The target was a TIGR00153 family protein from Vagococcus.

Target sequence: MARKKEFNYFDALTQLASKGYEAARVLEDIILNYNYETIAARAKEIHVIENEGDELVHTIMDELNRSFITPIDREDIVAITEDLDDILDDINSLPYLFDSYLIKELRPKTEMISHYILEATESVCVVTKEFSKFKNSTTLGTMIAQVNDIEERTDDLYRSLIKELFTHETDPLEVIKWKSVYERFERIINATEKTADNLAGLVIKNT

Starting minibinder sequence: SRERRELQDAVEEIVDELPDDLSDWLYRPPDDADPAAGFAALKRQLTPEEFEIFVRYFRRQGQFEDLIQ

Modelled complex:
């Protein structure tokens, strides 16, 4: 009888996390080279990555429905899958927001937030990959702390940018647009922190 | 929890020693497989003690409820 390979849930979760990182790399490039005339086309580049993430989600869920044995509780695999998918979905939504709100030019320091998103998504990939080691990892706690540190720095920047916006911007339409943009950036970072925190909780549960 | 991890580890150890057809069924049952037949085959293969470990595992997962009394 031919050997049957079991589905590797941890590899699939790591691949899904990698899609978030891939999307964040494209988003940073979009922001550093911002051009409103091309934003709709650039948004489609991220949407392709989001579709690849959706395929991974479907694969994970299909395997969960078939298998009687999983390496950790099914509900926990579902929750982490949803957490990772939420990061990717939130990143995917941002270029569409630039397009829909007619964001012709980016405000100062937008590139700083996009870099924090890149760092956070990379760190989530590292945490997700290391997660499979559970108690055997000596570095997972440090990796999770890095995600939390990025969130703290991003939250500080976010508060500063919101205050600057309401202090100096005189066009109420620009305030509406950029409040929404800054809130979406904050939402992406919060999703990375939630994922890292939930993975930390699963290490405790499974050790 | 320690108890949860211990149950998981015990199941995985037993699965590693199962005949390939049963372990393959547990990880990836054929689409047309009868769950009751696979469950019965598992019960025949295992000692009562080993089978009770699987019953505890399946009960926690909400699986085979009609077959677990």
């Amino acid at each position: 009888m031919a050997r049957k390979k079991e589905f590797n849930y941890f590899d699939a979760l790591t691949q899904l996390a990698s899609k978030g990182y891939e999307a964040a790399r494209v988003l940073e490039d979009i922001i550093l080279n911002y051009n409103y005339e091309t934003i709709a086309a650039r948004a489609k580049e991220i949407h392709v990555i989001e579709n690849e993430g959706d395929e991974l989600v479907h694969t994970i869920m299909d395997e969960l429905n078939r298998s009687f044995i999983t390496p950790i509780d099914r509900e926990d695999i579902v929750a982490i899958t949803e957490d990772l998918d939420d990061i990717l979905d939130d990143i995917n939504s941002l270029p569409y927001l630039f397009d829909s709100y007619l964001i012709k030019e980016l405000r100062p320091k937008t590139e700083m937030i996009s870099h924090y998103i890149l760092e956070a998504t990379e760190s989530v990939c590292v945490v997700t990959k290391e997660f499979s080691k559970f108690k055997n990892s000596t570095t997972l706690g440090t990796m999770i702390a890095q995600v939390n540190d990025i969130e703290e720095r991003t939250d500080d920047l976010y508060r500063s940018l919101i205050k600057e916006l309401f202090t100096h911007e005189t066009d109420p339409l620009e305030v509406i647009k950029w409040k929404s943009v800054y809130e979406r950036f904050e939402r992406i970072i919060n999703a990375t922190e939630k994922t890292a925190d939930n993975l930390a909780g699963l290490v405790i549960k499974n050790t | 929890s320690r108890e949860r991890r211990e149950l998981q580890d015990a199941v995985e150890e037993i699965v590693d020693e199962l005949p390939d057809d049963l372990s393959d069924w547990l990880y990836r049952p054929p689409d047309d497989a009868d769950p009751a037949a696979g469950f019965a085959a598992l019960k025949r293969q295992l000692t009562p003690e080993e089978f009770e470990i699987f019953v505890r595992y399946f009960r926690r997962q909400g699986q085979f409820e009609d077959l677990i009394q």

All structures and binding outcomes here were computed, and none was checked by experiment.

The first mutant combined S1M, D24E, Y57G and Q63D. Binder Ser1 had made a backbone hydrogen bond with target Lys205, while Asp24 and Gln63 lay against target Lys4 and Phe68, respectively. Binder Tyr57 touched target Ile69 and hydrogen-bonded to the Thr70 backbone. Predicted binding was far weaker, and no reliable complex emerged. Removing the tyrosine side chain was a plausible cause, since glycine offers neither its ring nor its hydroxyl.

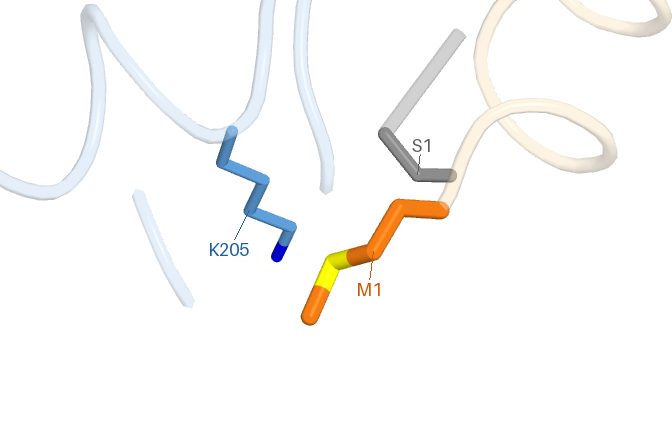
S1M beside target Lys205, with the old side chain in gray, the new one in orange and target residues in blue. Only one of the repeated predictions is pictured each time, with dashes for its possible hydrogen bonds; only those that persist from model to model count as bonds in the text.

V11A, Y27W, R60Y and Q61R were next applied to the starting design. Binder Val11 had grazed target Ile69, and Tyr27 contacted target Glu6, Ser67 and Ile69. Binder Arg60 and Gln61 held target Asp73 by a salt bridge and a hydrogen bond. The mutant was predicted to bind much more weakly and could not be placed with confidence. Changing both of these Asp73 partners may have undone a polar anchor.

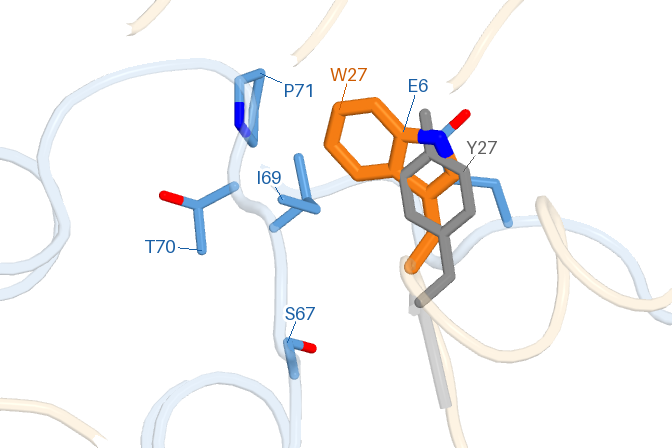
Y27W with target Glu6, Ser67, Ile69, Thr70 and Pro71.

L26A was paired with R60K. Binder Leu26, in helix 2, had rested on target Ile69 and made a backbone hydrogen bond with Phe68; binder Arg60 paired with target Asp73. The predicted effect was strongly negative, leaving the binding mode uncertain. Alanine gives up most of leucine's nonpolar surface, and lysine keeps arginine's charge without its forked hydrogen-bonding group. Either could have mattered.

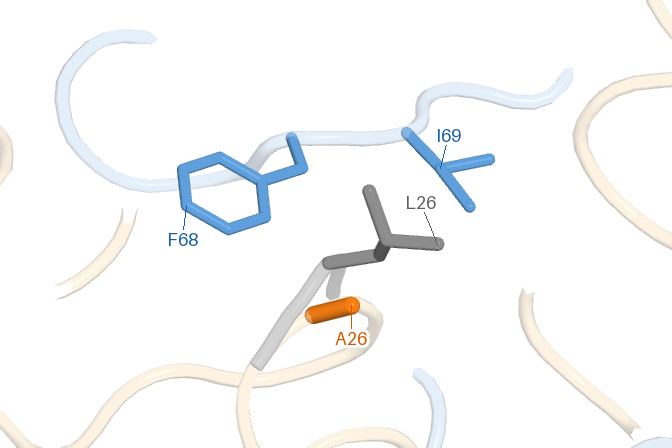
L26A next to target Phe68 and Ile69.

S1W and Y57L replaced the binder's terminal serine, bonded to target Lys205, and the helix 4 tyrosine that met target Ile69 and Thr70. A large predicted loss followed, with no dependable structure of the complex. Leucine is hydrophobic but cannot donate a side-chain hydrogen bond to the Thr70 backbone, which may have contributed.

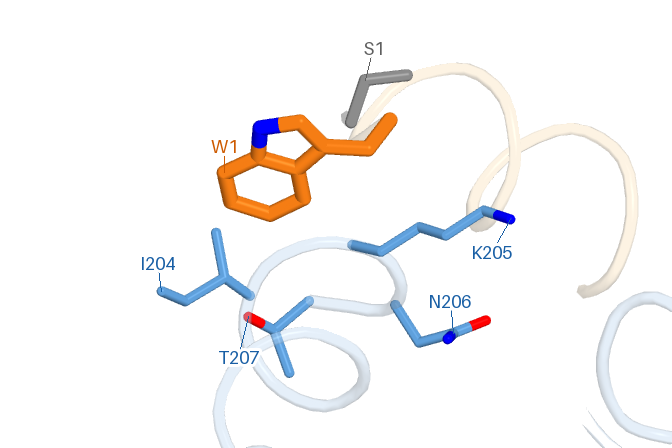
S1W, laid onto the earlier design's pose, near target Ile204, Lys205, Asn206 and Thr207.

Another mutant carried R5S, Q8K, D20V and L26F. Binder Arg5 and Asp20 had only brushed the target. Binder Gln8 lay on target Pro71 and hydrogen-bonded to the Thr70 backbone, while Leu26 met target Phe68 and Ile69. The set was predicted to impair binding severely, and its placement was unresolved. The replacements at 8 and 26, which had the firmer contacts to lose, were the likelier causes.

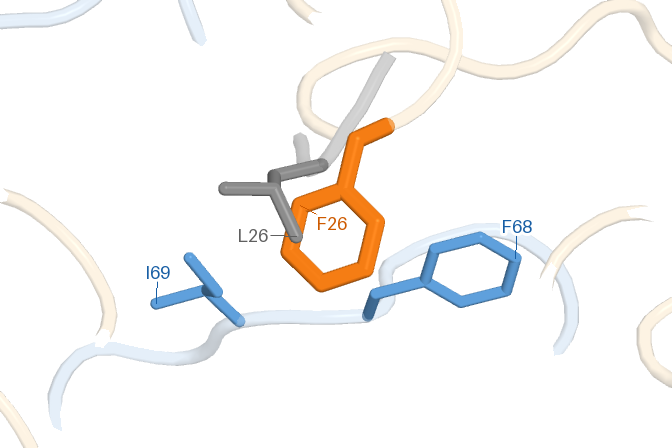
L26F beside target Phe68 and Ile69.

Q8R and L26K put positive charges at those same binder positions, in place of the glutamine at target Thr70 and the leucine on target Ile69. Predicted binding was again far weaker, without a credible pose. A charged amine is a poor partner for isoleucine, though the arginine may also have been unfavorable.

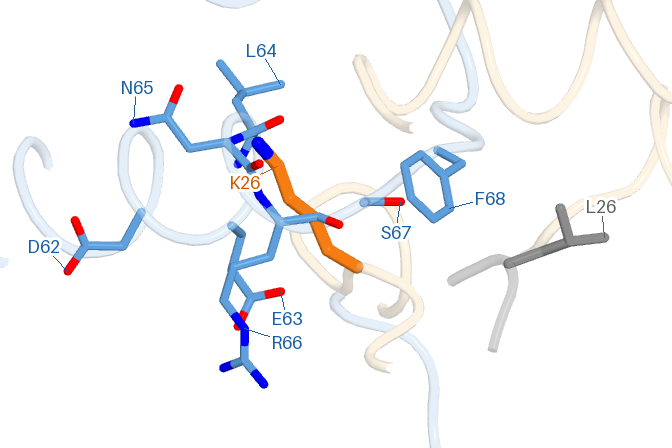
L26K, laid onto the earlier design's pose, with the target stretch from Asp62 to Phe68.

R4K, L26A, F58E and F64M came together. Binder Arg4 had formed a salt bridge with target Asp73 while pressing against the like-charged Lys205. Binder Leu26, Phe64 and, marginally, Phe58 touched the target's Phe68–Ile69 patch. The result was a large predicted loss, and no convincing complex was obtained. Reducing nonpolar cover while bringing a carboxylate near this patch offered a reasonable explanation.

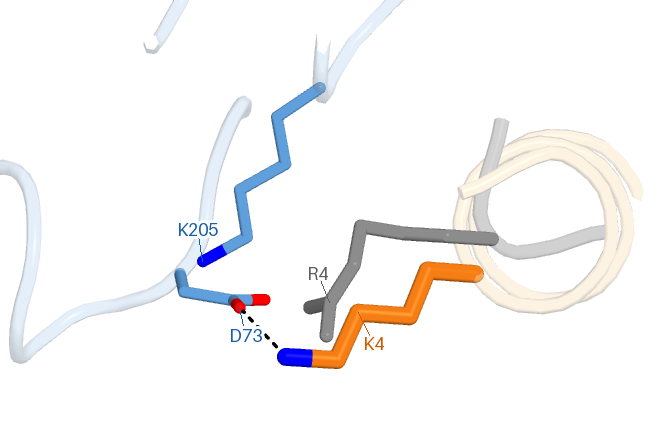
R4K with target Asp73 and Lys205.

W25F and Q61L altered binder Trp25, which had leaned on target Phe68, and binder Gln61, which hydrogen-bonded to target Asp73. This pair was predicted to bind far more weakly, with no well-defined pose. The smaller ring may have covered Phe68 less well, and leucine has no polar group to offer an aspartate.

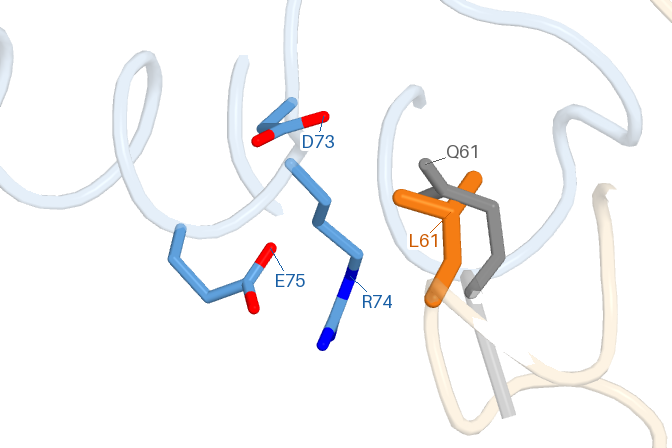
Q61L near target Asp73, Arg74 and Glu75.

Y27F, R28N, P29A and Q63I were then introduced. Binder Tyr27 had contacted target Glu6, Ser67 and Ile69, and Arg28 made a salt bridge with target Glu63 while lying against Lys4 and Arg66. Binder Pro29 touched target Arg66 and Phe68, and Gln63 also touched Phe68. Predicted binding was essentially unchanged, so the starting design remained the current lead.

Binder Phe27 kept the packing but lost the backbone hydrogen bond to target Ser67. Binder Asn28 gave up the salt bridge and hydrogen-bonded to target Arg66, as did the backbone of Ala29. Target Phe68 retained contact with binder positions 29 and 63, gained Leu26 and Phe39, and lost Phe64. These exchanges may have roughly cancelled.

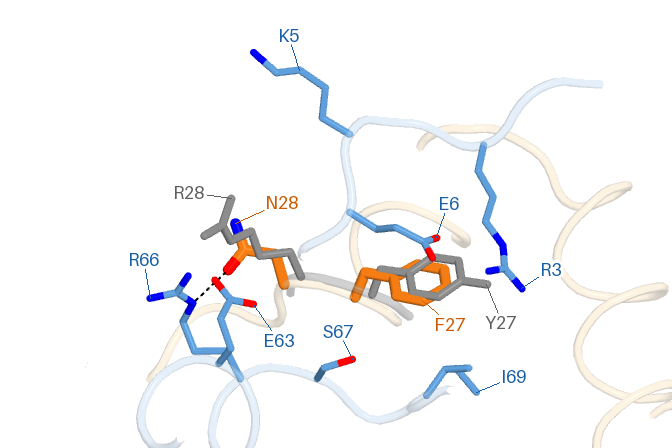
Y27F and R28N among target Arg3, Lys5, Glu6, Glu63, Arg66, Ser67 and Ile69.

The next replacements were R2Y, R4T, D31Y and Q63V. Binder Arg2 had skimmed target Thr207, and Arg4 sat between the opposite charges of target Asp73 and Lys205. Binder Asp31 had no stable contact, and Gln63 lay on target Phe68. The mutant was predicted to bind more tightly and became the current lead, carrying all four replacements forward.

Binder Tyr31 now rested on target Arg66, a pairing that suits an aromatic ring and a flat, positive guanidinium group. Binder Thr4 gave up the salt bridge but also removed the like charge beside target Lys205. Tyr2 made no lasting contact and Val63 only faint ones. Elsewhere, binder Arg5 gained hydrogen bonds to target Asn206 and the Pro71 backbone, and Arg28 reached target Glu6, while Tyr27 lost its bond to target Ser67. The added packing and reduced repulsion may both have helped, but neither was tested alone.

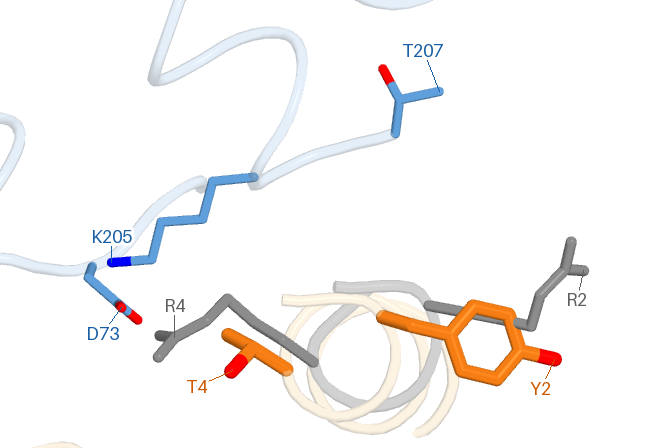
R4T and R2Y with target Asp73, Lys205 and Thr207.

In this new background, R5S and Y57W replaced the binder arginine bonded to target Pro71 and Asn206 and the tyrosine contacting target Ile69 and Thr70. Predicted binding was much weaker than for the current lead. Binder Ser5 still touched target Asn206 but made neither hydrogen bond, and Trp57 only grazed the target. New salt bridges, from binder Asp9 to target Lys135 and binder Asp16 to target Arg3, apparently could not compensate for the lost bonds and packing.

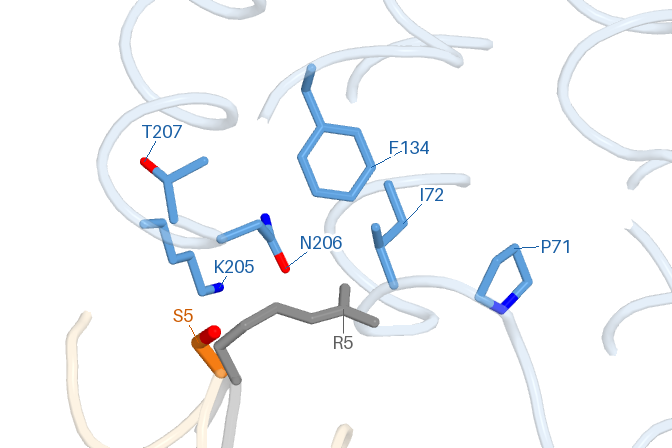
R5S near target Pro71, Ile72, Phe134 and Asn206.

Q8R, E12Q, Y31L and F64M followed. Binder Gln8 had hydrogen-bonded to the target Thr70 backbone, with Glu12 only lightly touching nearby. Binder Tyr31 lay on target Arg66 and Phe64 on target Phe68. The predicted effect was strongly negative. Binder Leu31 and Met64 kept those partners, but Gln12 lost contact and Arg8 switched to target Ile72 and Asn206. Binder Ser1 and Arg5 lost their hydrogen bonds to the target, suggesting that the longer side chain at 8 had disturbed the seating of helix 1.

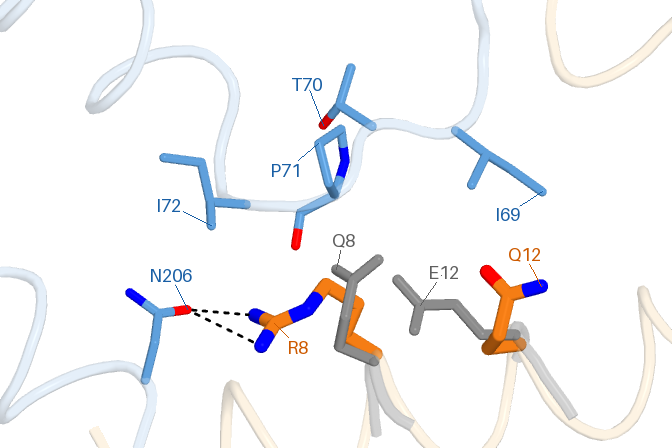
Q8R and E12Q alongside target Ile69, Thr70, Pro71, Ile72 and Asn206.

W25F, L26M, P29L and P30L were clustered in binder helix 2 and the following loop. Trp25 and Pro29 had touched target Phe68, and Leu26 covered target Ile69 while bonding through its backbone to both. Binder Pro29 also met target Arg66, which Pro30 merely brushed. The combination was predicted to impair binding greatly and gave no trustworthy pose. Reshaping so much of one segment may have spoiled its backbone pairing with the target.

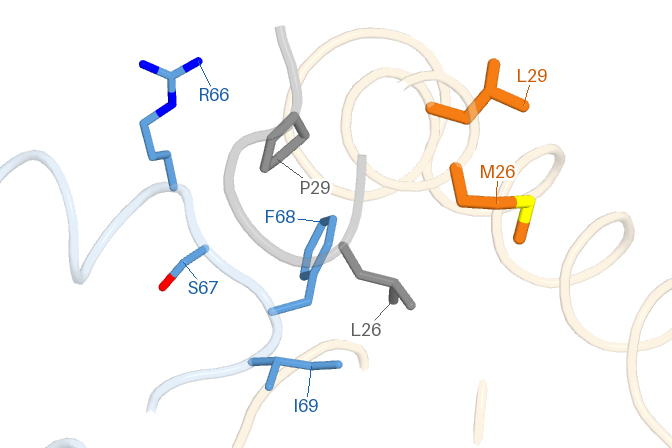
L26M and P29L, laid onto the earlier design's pose, with target Arg66, Ser67, Phe68 and Ile69.

P29A was then combined with P35Y. Binder Pro29 had lain against target Arg66 and Phe68 and made a backbone hydrogen bond to Arg66, whereas Pro35, in helix 3, had no regular target partner. The pair produced a predicted gain, and this mutant became the current lead.

Binder Ala29 added a backbone-to-backbone hydrogen bond with target Arg66, presumably using the amide hydrogen that proline lacks, and Tyr35 brought another ring against target Phe68. Binder Val11 settled onto target Ile69 and Tyr27 regained its bond to target Ser67, although Arg28 left target Glu6. P29A had made the same new bond in the earlier neutral mutant, so it could not be credited alone.

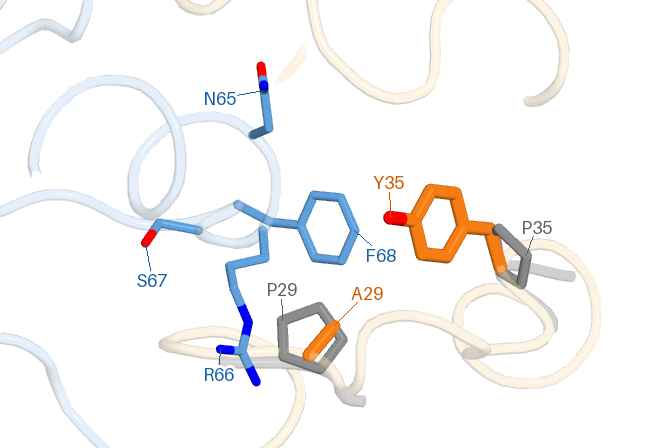
P29A and P35Y with target Asn65, Arg66, Ser67 and Phe68.

L26I and Y57W changed binder residues that both rested on target Ile69 and hydrogen-bonded to the backbone around it. Predicted binding was far weaker than for the current lead, and the complex was poorly determined. Tryptophan had already made poor contact at 57, and isoleucine's branching near the backbone may have added a mismatch in shape.

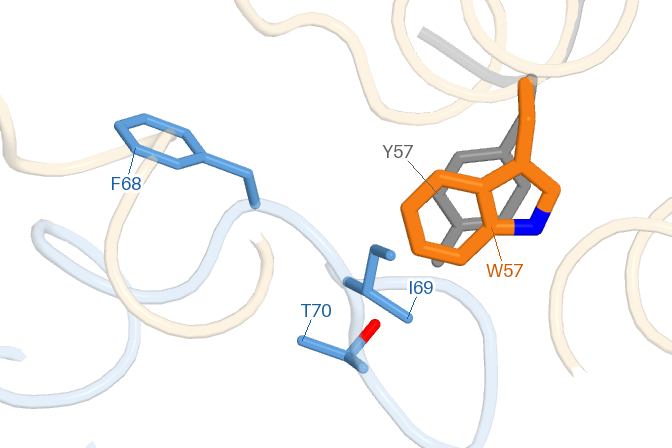
Y57W, laid onto the earlier design's pose, beside target Phe68, Ile69 and Thr70.

A further mutant contained T4D, L26G, A40E and Q61E. Binder Thr4 had touched target Lys205, Leu26 covered target Ile69, and Ala40 had no persistent contact. Binder Gln61 hydrogen-bonded to target Asp73 and the Arg74 backbone. The mutant was predicted to bind much more weakly, with no reliable placement. Glycine removed the side chain at 26, and glutamate at 61 would probably repel Asp73.

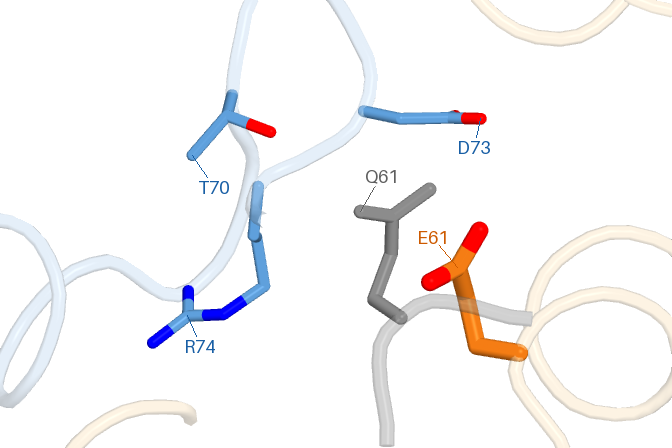
Q61E near target Thr70, Asp73 and Arg74.

Q8R, R28H, F54V and F64Y were made together. Binder Gln8 had bonded to target Thr70, and Arg28 engaged target Lys5, Glu63 and Arg66. Binder Phe54 grazed target Ile69, and Phe64 lay on target Phe68. There was a large predicted loss.

Binder His28 hydrogen-bonded to target Glu63 and Arg66, but Val54 and Tyr64 made no stable contact. Binder Arg8 left target Thr70 for Pro71, Ile72, Asp73 and Asn206, while binder Arg60 lost its salt bridge to Asp73 and Leu26 its backbone bond to target Ile69. Arg8 may again have gained contacts at the expense of established ones.

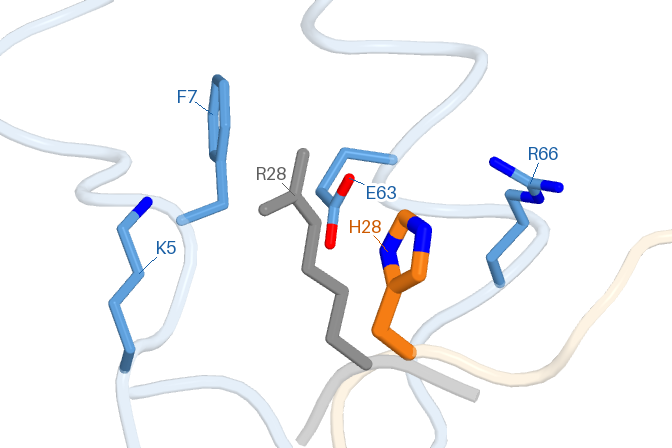
R28H with target Lys5, Phe7, Glu63 and Arg66.

L26V and P30A shortened the binder leucine on target Ile69 and replaced a proline that only skimmed target Arg66. The predicted effect was strongly negative, and no clear binding mode emerged. Valine may have fitted Ile69 poorly, although losing the proline could also have loosened the binder loop.

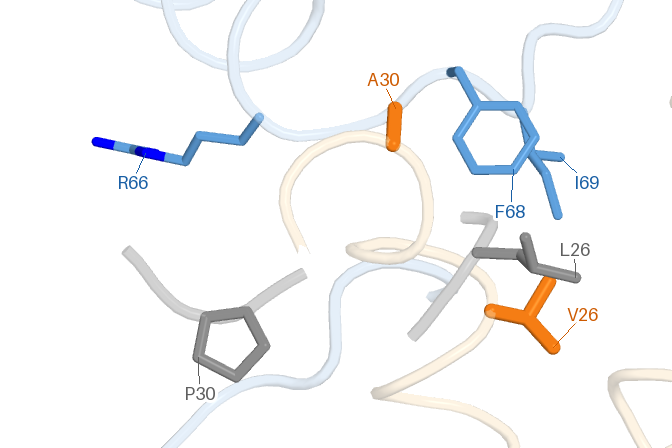
L26V and P30A near target Arg66, Phe68 and Ile69.

The best design overall was therefore the one carrying R2Y, R4T, P29A, D31Y, P35Y and Q63V. It had a confidently modelled interface and was predicted to bind far more tightly than the starting design.

Final sequence: SYETRELQDAVEEIVDELPDDLSDWLYRAPYDADYAAGFAALKRQLTPEEFEIFVRYFRRQGVFEDLIQ

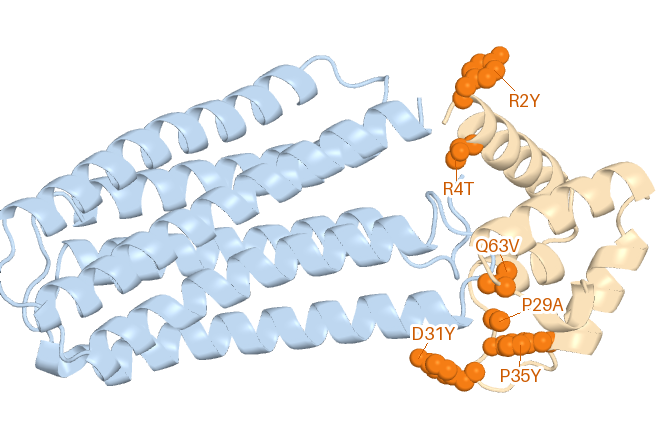
The whole final complex, with the target in pale blue, the binder in pale orange and side chains that differ from the start as orange spheres.

Overall, the predictions favored a binder that wrapped the target segment from Arg66 to Thr70, covering its nonpolar side chains and pairing with its backbone. Target Phe68 was surrounded by binder Trp25, Ala29, Tyr35, Val63 and Phe64, and target Ile69 by binder Val11, Val15, Leu26, Tyr27 and Tyr57. The preferred residues were leucine at 26 and a hydrogen-bonding tyrosine at 57; every mutant that changed either suffered a large predicted loss, though always alongside other replacements.

Around this core, the predictions favored glutamine at binder position 8 for the target Thr70 backbone, arginine at 5 beside target Asn206, and arginine at 60 with glutamine at 61 for target Asp73. The gains came with a small neutral residue at 4, a free backbone amide at 29, and aromatic rings at 31 and 35 facing target Arg66 and Phe68. Changes to avoid, judging from these combined replacements, were long positive side chains at 8, a smaller ring at 25, loss of the neutral amide at 61, and acidic groups near the Phe68–Ile69 patch.